# Nanobody design against Cell division control protein 73 C-terminal domain-containing protein

The target is Cell division control protein 73 C-terminal domain-containing protein, from leotiomyceta.

Target sequence: MSKPLSSTVSSKRSDPIILLSPSASSLLRMSNIKTFLDTGLFVPPDHPTLSTQTTANLLHITRTMPSLGEKPFRFILVDSPEHFKPDYWSRVVAVFTTGQIWQFRGYKWREPQELFGHVLGVYVGEKGLPIPTEVKGWGSGVKSFAVERWDERAHGTNVEQETRMSRRWRDREIVEEVWRSIEGYMRGRGEWKR

Starting nanobody, numbered sequentially rather than by an antibody scheme: QVQLQESGGGLVQAGGSLRLSCAASGITISKAAVAWYRQTPGKQRERIAIINVGGKTTYVDSVKGRFTISRDDAKNTMYLQMNSLIPEDTAVYYCNLIRLRLGVLSNFWGRGTQVTVSS

Predicted starting complex, target first:
């Protein structure tokens, strides 16, 4: 009489974490990051069509990473590590930055050059403006992207698809490049395959 | 088809009041940001009041305390109450509706209504 097979606990990685810049000067904050990463459109973080998500402490985005398998990931988005347990830092797959040193004072790695040897850095700026010297100085661990300048010219025409007629169509290209960088980081770690 | 129709403009003496209305058809205003703009000849359109999707109101300094934006979702209509009017308030006033859905940002404008404030 064979013993019942004991239940095999499926090894399930904890959800990956994206850590946003806490800076009020960031183009991407809790208020607009879901619209950016999930729907492929940049709107300014103070845009009046955004909900009151600026009070949210945590957001989720579900996304499949093709090179890591067919099962989607549930990304956790926060702008502060205040409630991190020490092992959460292994779950961080991207850190957004504006280049301000004070951002890192509460992080596991307080020196940005060291931090970005362990986690992917992401800088998103405005096309046509220089990348901050600090960001450039932190090396290849920080990937830089630029979105088209926001243009508030809503003049005189009732066009439901105005964003498709503007340069905003390029936003999706940038968003996909950001996601490809995150996927490449996760693939290089070898821990995220599903 | 989306249409926004302003009403309530006209001629008023300085110190007077007007209430502008903007009725929307073809779109529900309850999940959109709603705003009033004004334009004087030779200048760009200026947003003077807005209610964002979360319900927060914002005004430019030149109208704070004198103008009040409001909305009546049941009537699908937005309003601008304009008190203590001064000649510098003379402009064409436009209602504006801004909607973000599924990664598409849309703007809708009314035809405008003239407000003239005489001294």
């Amino acid at each position: 009489m064979s013993k019942p097979l004991s239940s095999t606990v499926s090894s399930k990685r904890s959800d990956p974490i994206i850590l946003l810049s806490p800076s009020a000067s960031s183009l991407l904050r809790m208020s607009n990051i879901k619209t950016f990463l999930d729907t492929g459109l940049f709107v300014p973080p103070d845009h009046p069509t955004l909900s009151t998500q600026t009070t949210a402490n945590l957001l989720h985005i579900t996304r499949t990473m093709p090179s890591l398998g067919e099962k989607p990931f549930r990304f956790i988005l926060v702008d502060s590590p205040e409630h991190f347990k020490p092992d959460y830092w292994s779950r961080v797959v991207a850190v957004f930055t504006t280049g301000q040193i004070w951002q890192f004072r509460g992080y596991k790695w307080r020196e940005p050059q060291e931090l970005f040897g362990h986690v992917l850095g992401v800088y998103v700026g405005e096309k046509g403006l220089p990348i901050p010297t600090e960001v450039k100085g932190w090396g290849s661990g920080v990937k830089s992207f630029a979105v088209e300048r926001w243009d508030e010219r809503a003049h005189g025409t009732n066009v439901e698809q105005e964003t498709r007629m503007s340069r905003r169509w390029r936003d999706r290209e940038i968003v996909e490049e950001v996601w490809r960088s995150i996927e490449g980081y996760m693939r290089g770690r070898g821990e995220w395959k599903r | 088809q989306v249409q926004l129709q302003e009403s309530g403009g006209g001629l008023v003496q300085a110190g007077g009041s007007l209430r502008l209305s903007c009725a929307a058809s073809g779109i529900t205003i309850s999940k959109a940001a709603v705003a009033w703009y004004r334009q004087t000849p030779g200048k760009q359109r200026e947003r003077i009041a807005i209610i964002n999707v979360g319900g927060k109101t914002t005004y430019v300094d030149s109208v704070k305390g004198r103008f009040t934006i409001s909305r009546d979702d049941a009537k699908n209509t937005m309003y601008l109450q304009m008190n203590s009017l001064i000649p510098e308030d003379t402009a064409v006033y436009y209602c504006n509706l801004i909607r973000l859905r599924l990664g598409v940002l849309s703007n809708f404008w009314g035809r405008g209504t003239q407000v003239t404030v005489s001294s």

All structures and binding outcomes here are predictions, with no affinity measurements behind them.

## The tip and base of CDR3

The first candidate is Leu102→Pro, at a CDR3 leucine that only grazes target Thr39. Predicted affinity increases, and this becomes the baseline. Proline rests against Thr39, binder Gly103 gains a backbone hydrogen bond to the same threonine, and binder Leu100 reaches target Thr35. Proline restricts the backbone, so it may hold the loop in a shape suited to this patch.

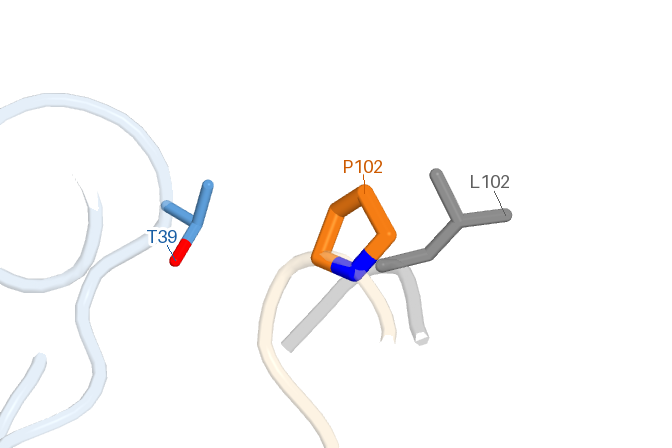
Leu102→Pro beside target Thr39, with the old side chain in gray, the new one in orange and target residues in blue. Throughout, dashed lines are the polar contacts of just the one model drawn; the text goes by what most predictions agree on, which may be fewer bonds.

Phe108→Tyr adds a hydroxyl to a CDR3 ring that lies against target Val159. Computed binding is essentially unchanged, and Phe108 stays. The pose shifts and tyrosine finds no lasting partner, suggesting that the Val159 contact is dispensable.

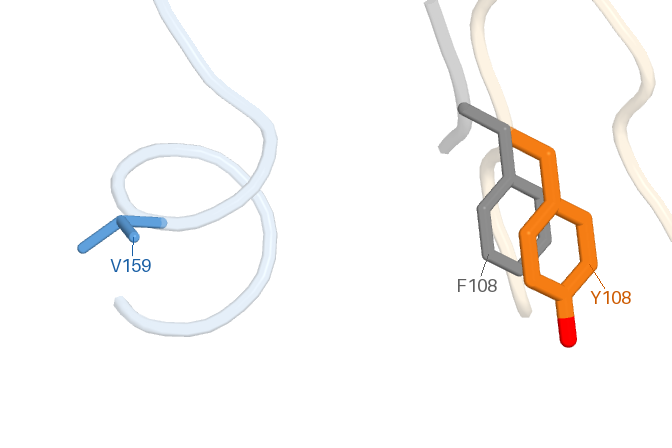
Phe108→Tyr with target Val159.

## Target Pro48 to Gln53, and Thr39

In CDR2, Gly54→Leu puts a side chain where glycine only brushes target Ser51. The modelled interface improves, and the substitution is carried forward. Leucine lies across target Ser51 and Gln53, while binder Val53 picks up target Leu50. Burying more surface is the likely benefit.

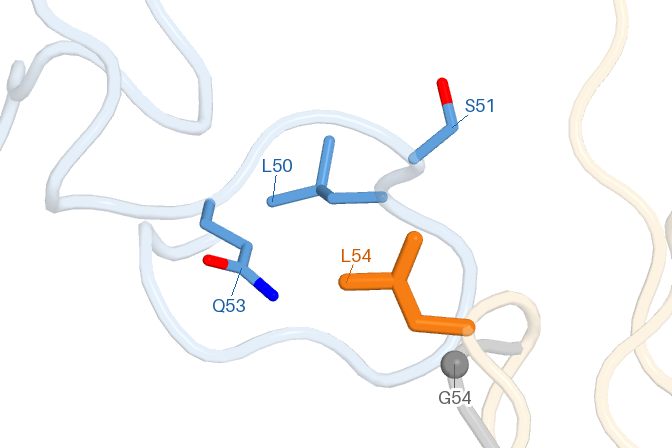
Gly54→Leu with target Leu50, Ser51 and Gln53.

Ala33→Leu enlarges a CDR1 residue that sits against target Pro48. Predicted affinity decreases sharply, so alanine remains. Leucine still meets Pro48, but the nanobody shifts: binder Asn52 loses Pro48, and binder Val53 loses both its backbone hydrogen bond with Pro48 and its contact with target Thr49. New polar links from binder Gln44, Arg47 and Asn107 to target Glu152 or Arg153 do not compensate. The added bulk probably pries CDR2 away.

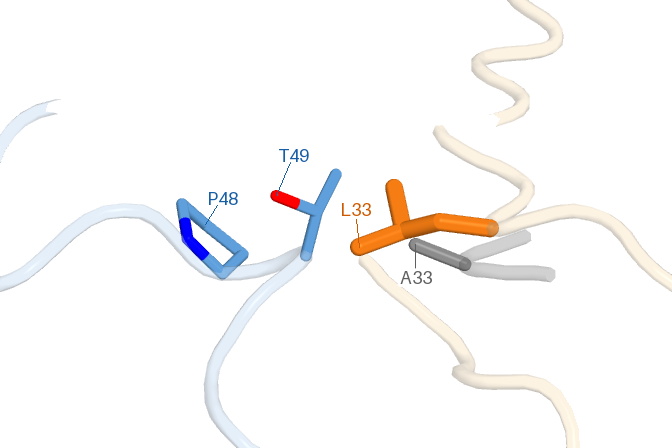
Ala33→Leu with target Pro48 and Thr49.

Gly103→Ala adds a methyl group to the CDR3 residue whose backbone bonds to target Thr39. This candidate is expected to be a weaker binder and is set aside. The hydrogen bond disappears, leaving only faint contact with target Thr39 and Leu41. The bond may require a backbone geometry that glycine adopts more easily.

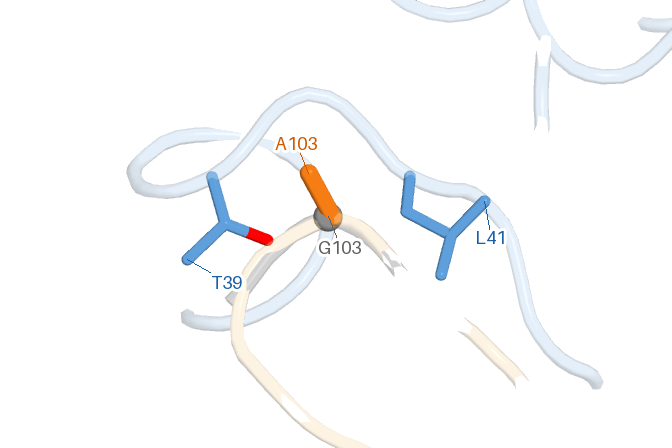
Gly103→Ala with target Thr39 and Leu41.

Ala33→His replaces the methyl against target Pro48 with a polar ring. Computed binding goes down steeply, and the baseline holds. No reliable pose emerges to inspect, but the leucine and histidine results together suggest that space here is tight.

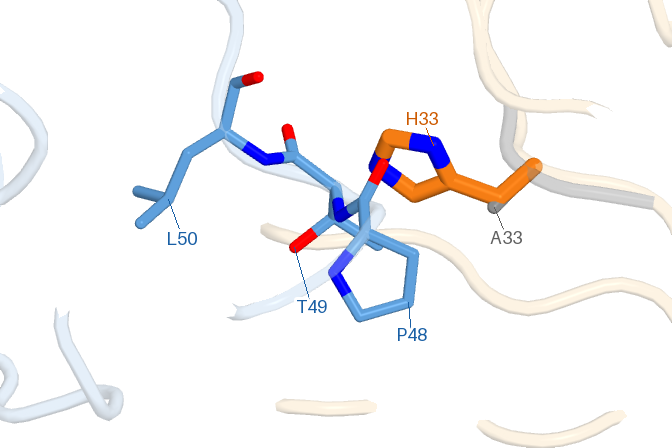
Ala33→His laid onto the baseline pose, with target Pro48, Thr49 and Leu50.

## Target Pro48, His47 and Trp150 to Arg164

Asn52→Gly + Asn107→Tyr alters two loops. In CDR2, Asn52 rests on target Pro48; in CDR3, Asn107 skims target His155 and Gly156. Computed binding goes up, and both substitutions enter the baseline. Tyr107 settles against target His155 and Arg164, whereas Gly52 hardly reaches Pro48 and binder Val53 releases target Leu50. An aromatic ring suits the flat groups of histidine and arginine, which could explain the gain, but neither substitution is tested alone.

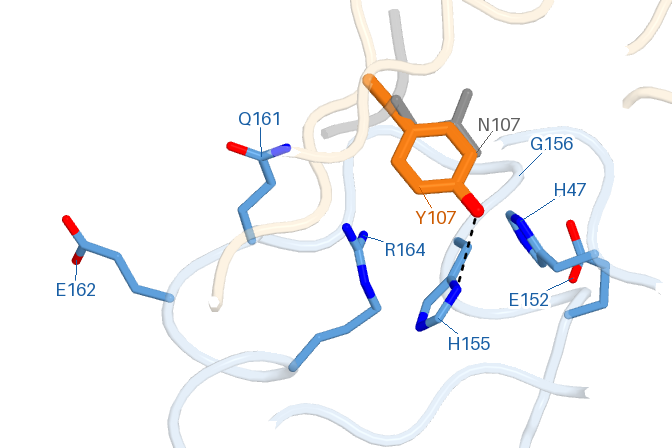
Asn107→Tyr among target residues including His155, Gly156 and Arg164.

Leu105→Tyr changes a CDR3 residue nestled against target His47, Thr49 and Trp150. The modelled interface deteriorates severely, and leucine is retained. Tyrosine keeps His47 and Trp150 and adds a hydrogen bond to His47, but loses Thr49. Binder Leu100 also leaves target Thr35, and the bond from binder Gly103 switches to the backbone of target Thr39. Accommodating the larger ring seems to disturb the loop.

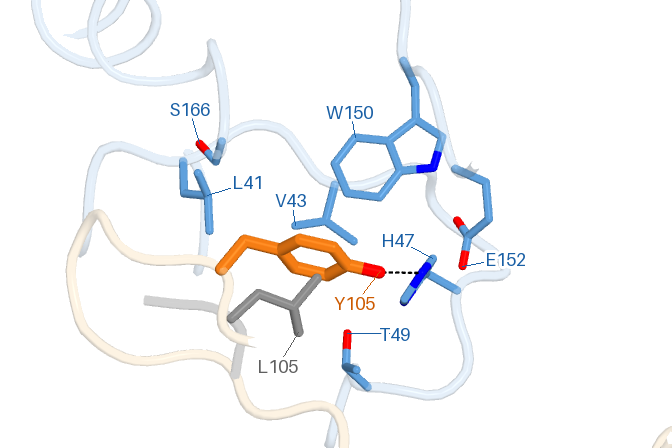
Leu105→Tyr among target residues including His47, Thr49 and Trp150.

Next door, Ser106→Gln lengthens a residue with no stable target contact. Predicted affinity stays about level, so serine remains. Glutamine reaches target Thr163, perhaps gaining too little to offset the cost of ordering a flexible side chain.

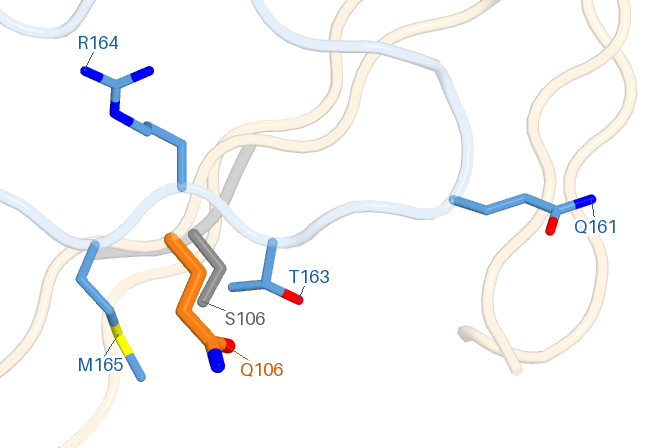
Ser106→Gln with target Gln161, Thr163, Arg164 and Met165.

## CDR2 and CDR3 around target Thr49

Val53→Asp introduces a charge where valine touches target Thr49 and Ser51 and forms a backbone-to-backbone hydrogen bond with Pro48. The result is expected to be a much weaker binder and is dropped. Aspartate holds none of these contacts, and binder Leu105 also loses Thr49. Stripping water from a carboxylate is probably too costly against this uncharged stretch.

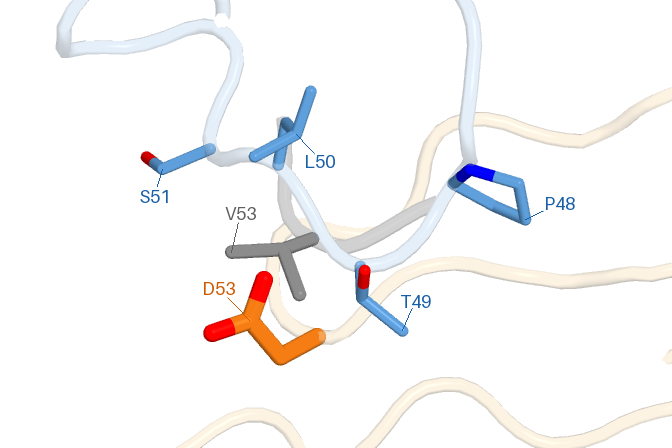
Val53→Asp with target Pro48, Thr49, Leu50 and Ser51.

Gly52→Ser + Leu100→Glu replaces the glycine that skims target Pro48 and the CDR3 leucine spanning target Thr35 and Thr49. Predicted affinity decreases greatly; neither is kept. Serine makes firmer contact with Pro48, but glutamate only brushes target Thr35, Thr39 and Thr49. Binder Leu105 trades target His47 for Leu41 and Val43. Lost nonpolar packing at position 100 is a plausible cause, although serine may contribute.

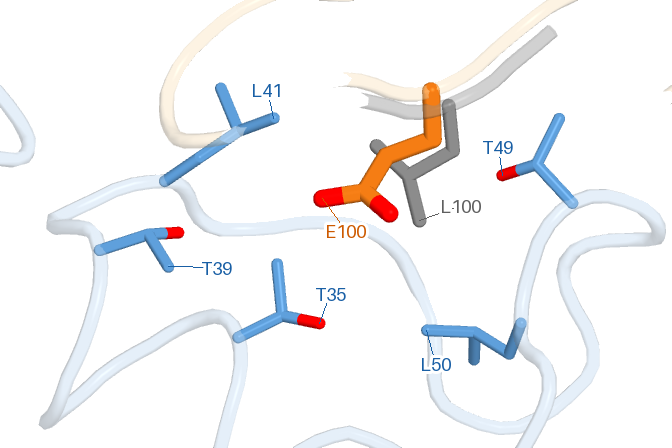
Leu100→Glu with target Thr35, Thr39, Leu41, Thr49 and Leu50.

Leu100→His + Leu105→Pro exchanges two leucines that together cover target Thr35, His47, Thr49 and Trp150. Computed binding falls far below the baseline, which stands. The nanobody cannot be placed with confidence, so contacts offer no explanation. Histidine's polarity, proline's backbone constraint or both could be responsible.

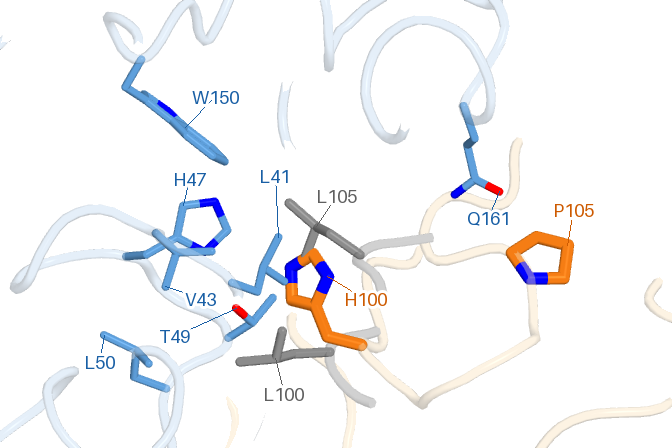
Leu100→His + Leu105→Pro laid onto the baseline pose, near target His47, Thr49 and Trp150.

Val53→Thr + Tyr107→Leu changes the valine at target Pro48, Thr49 and Ser51, and the ring on target His155 and Arg164. The modelled interface deteriorates markedly, and the pair is discarded. Threonine keeps the backbone bond with Pro48 and adds hydrogen bonds to the target backbone from Pro48 to Leu50. Leu107 keeps His155 and bonds backbone to backbone with target Thr163, but loses Arg164. Binder Leu105 gives up target His47 and Thr49 for Met165. The new bonds apparently cannot replace the lost packing, though each substitution's share is unknown.

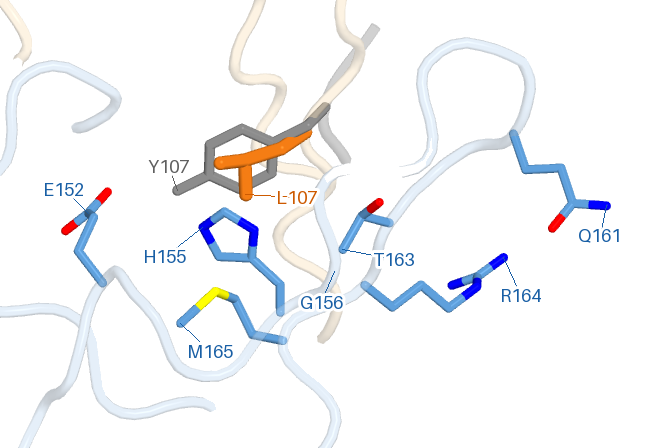
Tyr107→Leu among target residues including His155, Thr163 and Arg164.

Leu100→Phe + Val104→Ile enlarges two CDR3 residues, the first seated on target Thr35 and Thr49 and the second just reaching target Leu41. A large decrease in predicted affinity follows, leaving the baseline in place. Without a dependable pose, crowding is only a guess, but keeping both residues hydrophobic is not enough.

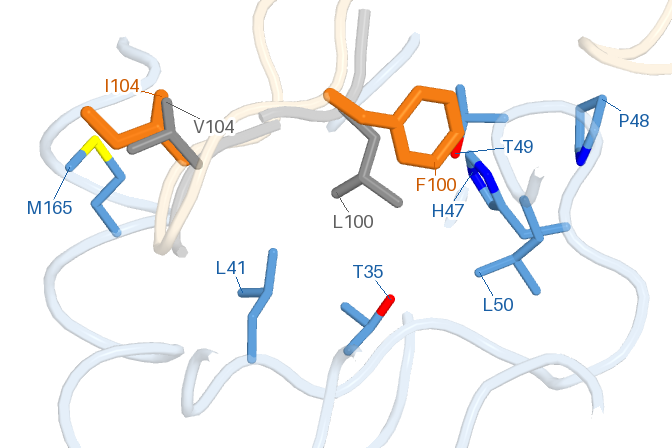
Leu100→Phe + Val104→Ile laid onto the baseline pose, near target Thr35, Leu41 and Thr49.

Gly52→Arg places a long, charged side chain where glycine has slight contact with target Pro48. Computed binding hardly moves, and glycine stays. Arginine lies against Pro48 and hydrogen-bonds to the backbone of target Asp46 and His47, while binder Leu105 loses target Thr49. These gains and losses may cancel.

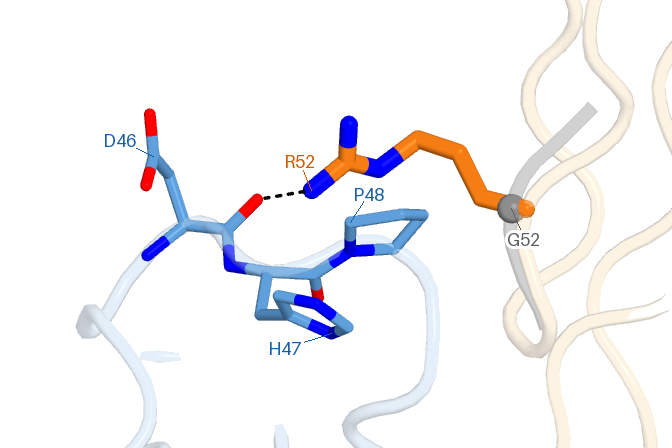
Gly52→Arg with target Asp46, His47 and Pro48.

Leu105→Asp swaps the leucine on target His47, Thr49 and Trp150 for a short acid. This candidate is expected to be a far weaker binder and is not adopted. Its pose is uncertain, but together with the tyrosine result it suggests that the site prefers a nonpolar group of leucine's size.

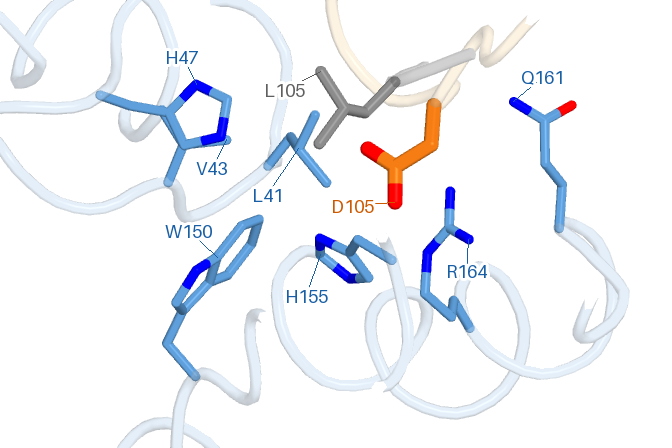
Leu105→Asp laid onto the baseline pose, near target Leu41, Val43, His47 and Trp150.

## The whole interface

The best design carries Asn52→Gly + Gly54→Leu + Leu102→Pro + Asn107→Tyr. It is expected to be a much stronger binder than the starting nanobody, and its interface is modelled with confidence.

Final sequence: QVQLQESGGGLVQAGGSLRLSCAASGITISKAAVAWYRQTPGKQRERIAIIGVLGKTTYVDSVKGRFTISRDDAKNTMYLQMNSLIPEDTAVYYCNLIRLRPGVLSYFWGRGTQVTVSS

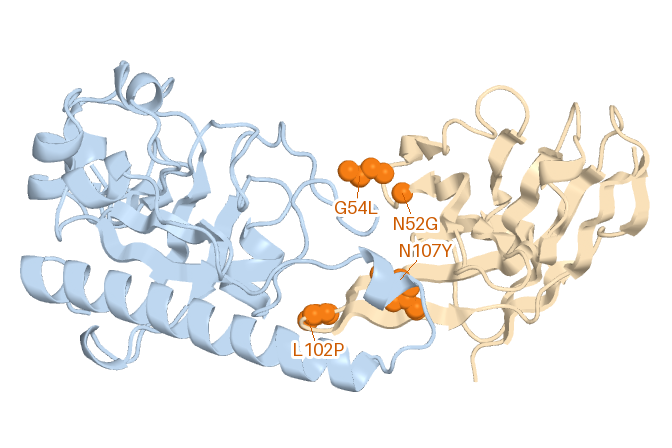
The final complex, with the target in pale blue, the binder in pale orange and side chains that differ from the start as orange spheres.

The predictions favor close nonpolar packing around target Pro48 and Thr49. The binder supplies this through a small Ala33, the untested Ile50 and Ile98, and Val53 with its backbone hydrogen bond. Binder Leu100 connects this patch to target Thr35, and Leu105 connects it to target His47 and Trp150.

Around that core, they favor binder Leu54 on target Ser51 and Gln53, Pro102 and Gly103 at target Thr39, and Tyr107, introduced together with Gly52, on target His155 and Arg164. Framework Arg47 adds a salt bridge to target Glu152. Binder positions 52, 106 and 108 tolerate the single substitutions tried, without predicted benefit.

The predictions disfavor bulk at binder position 33, alanine at 103, aspartate at 53 or 105, and tyrosine at 105. Every candidate replacing Leu100 also fares poorly, though each carries a second substitution. In these models, extra hydrogen bonds do not make up for disturbing the core packing.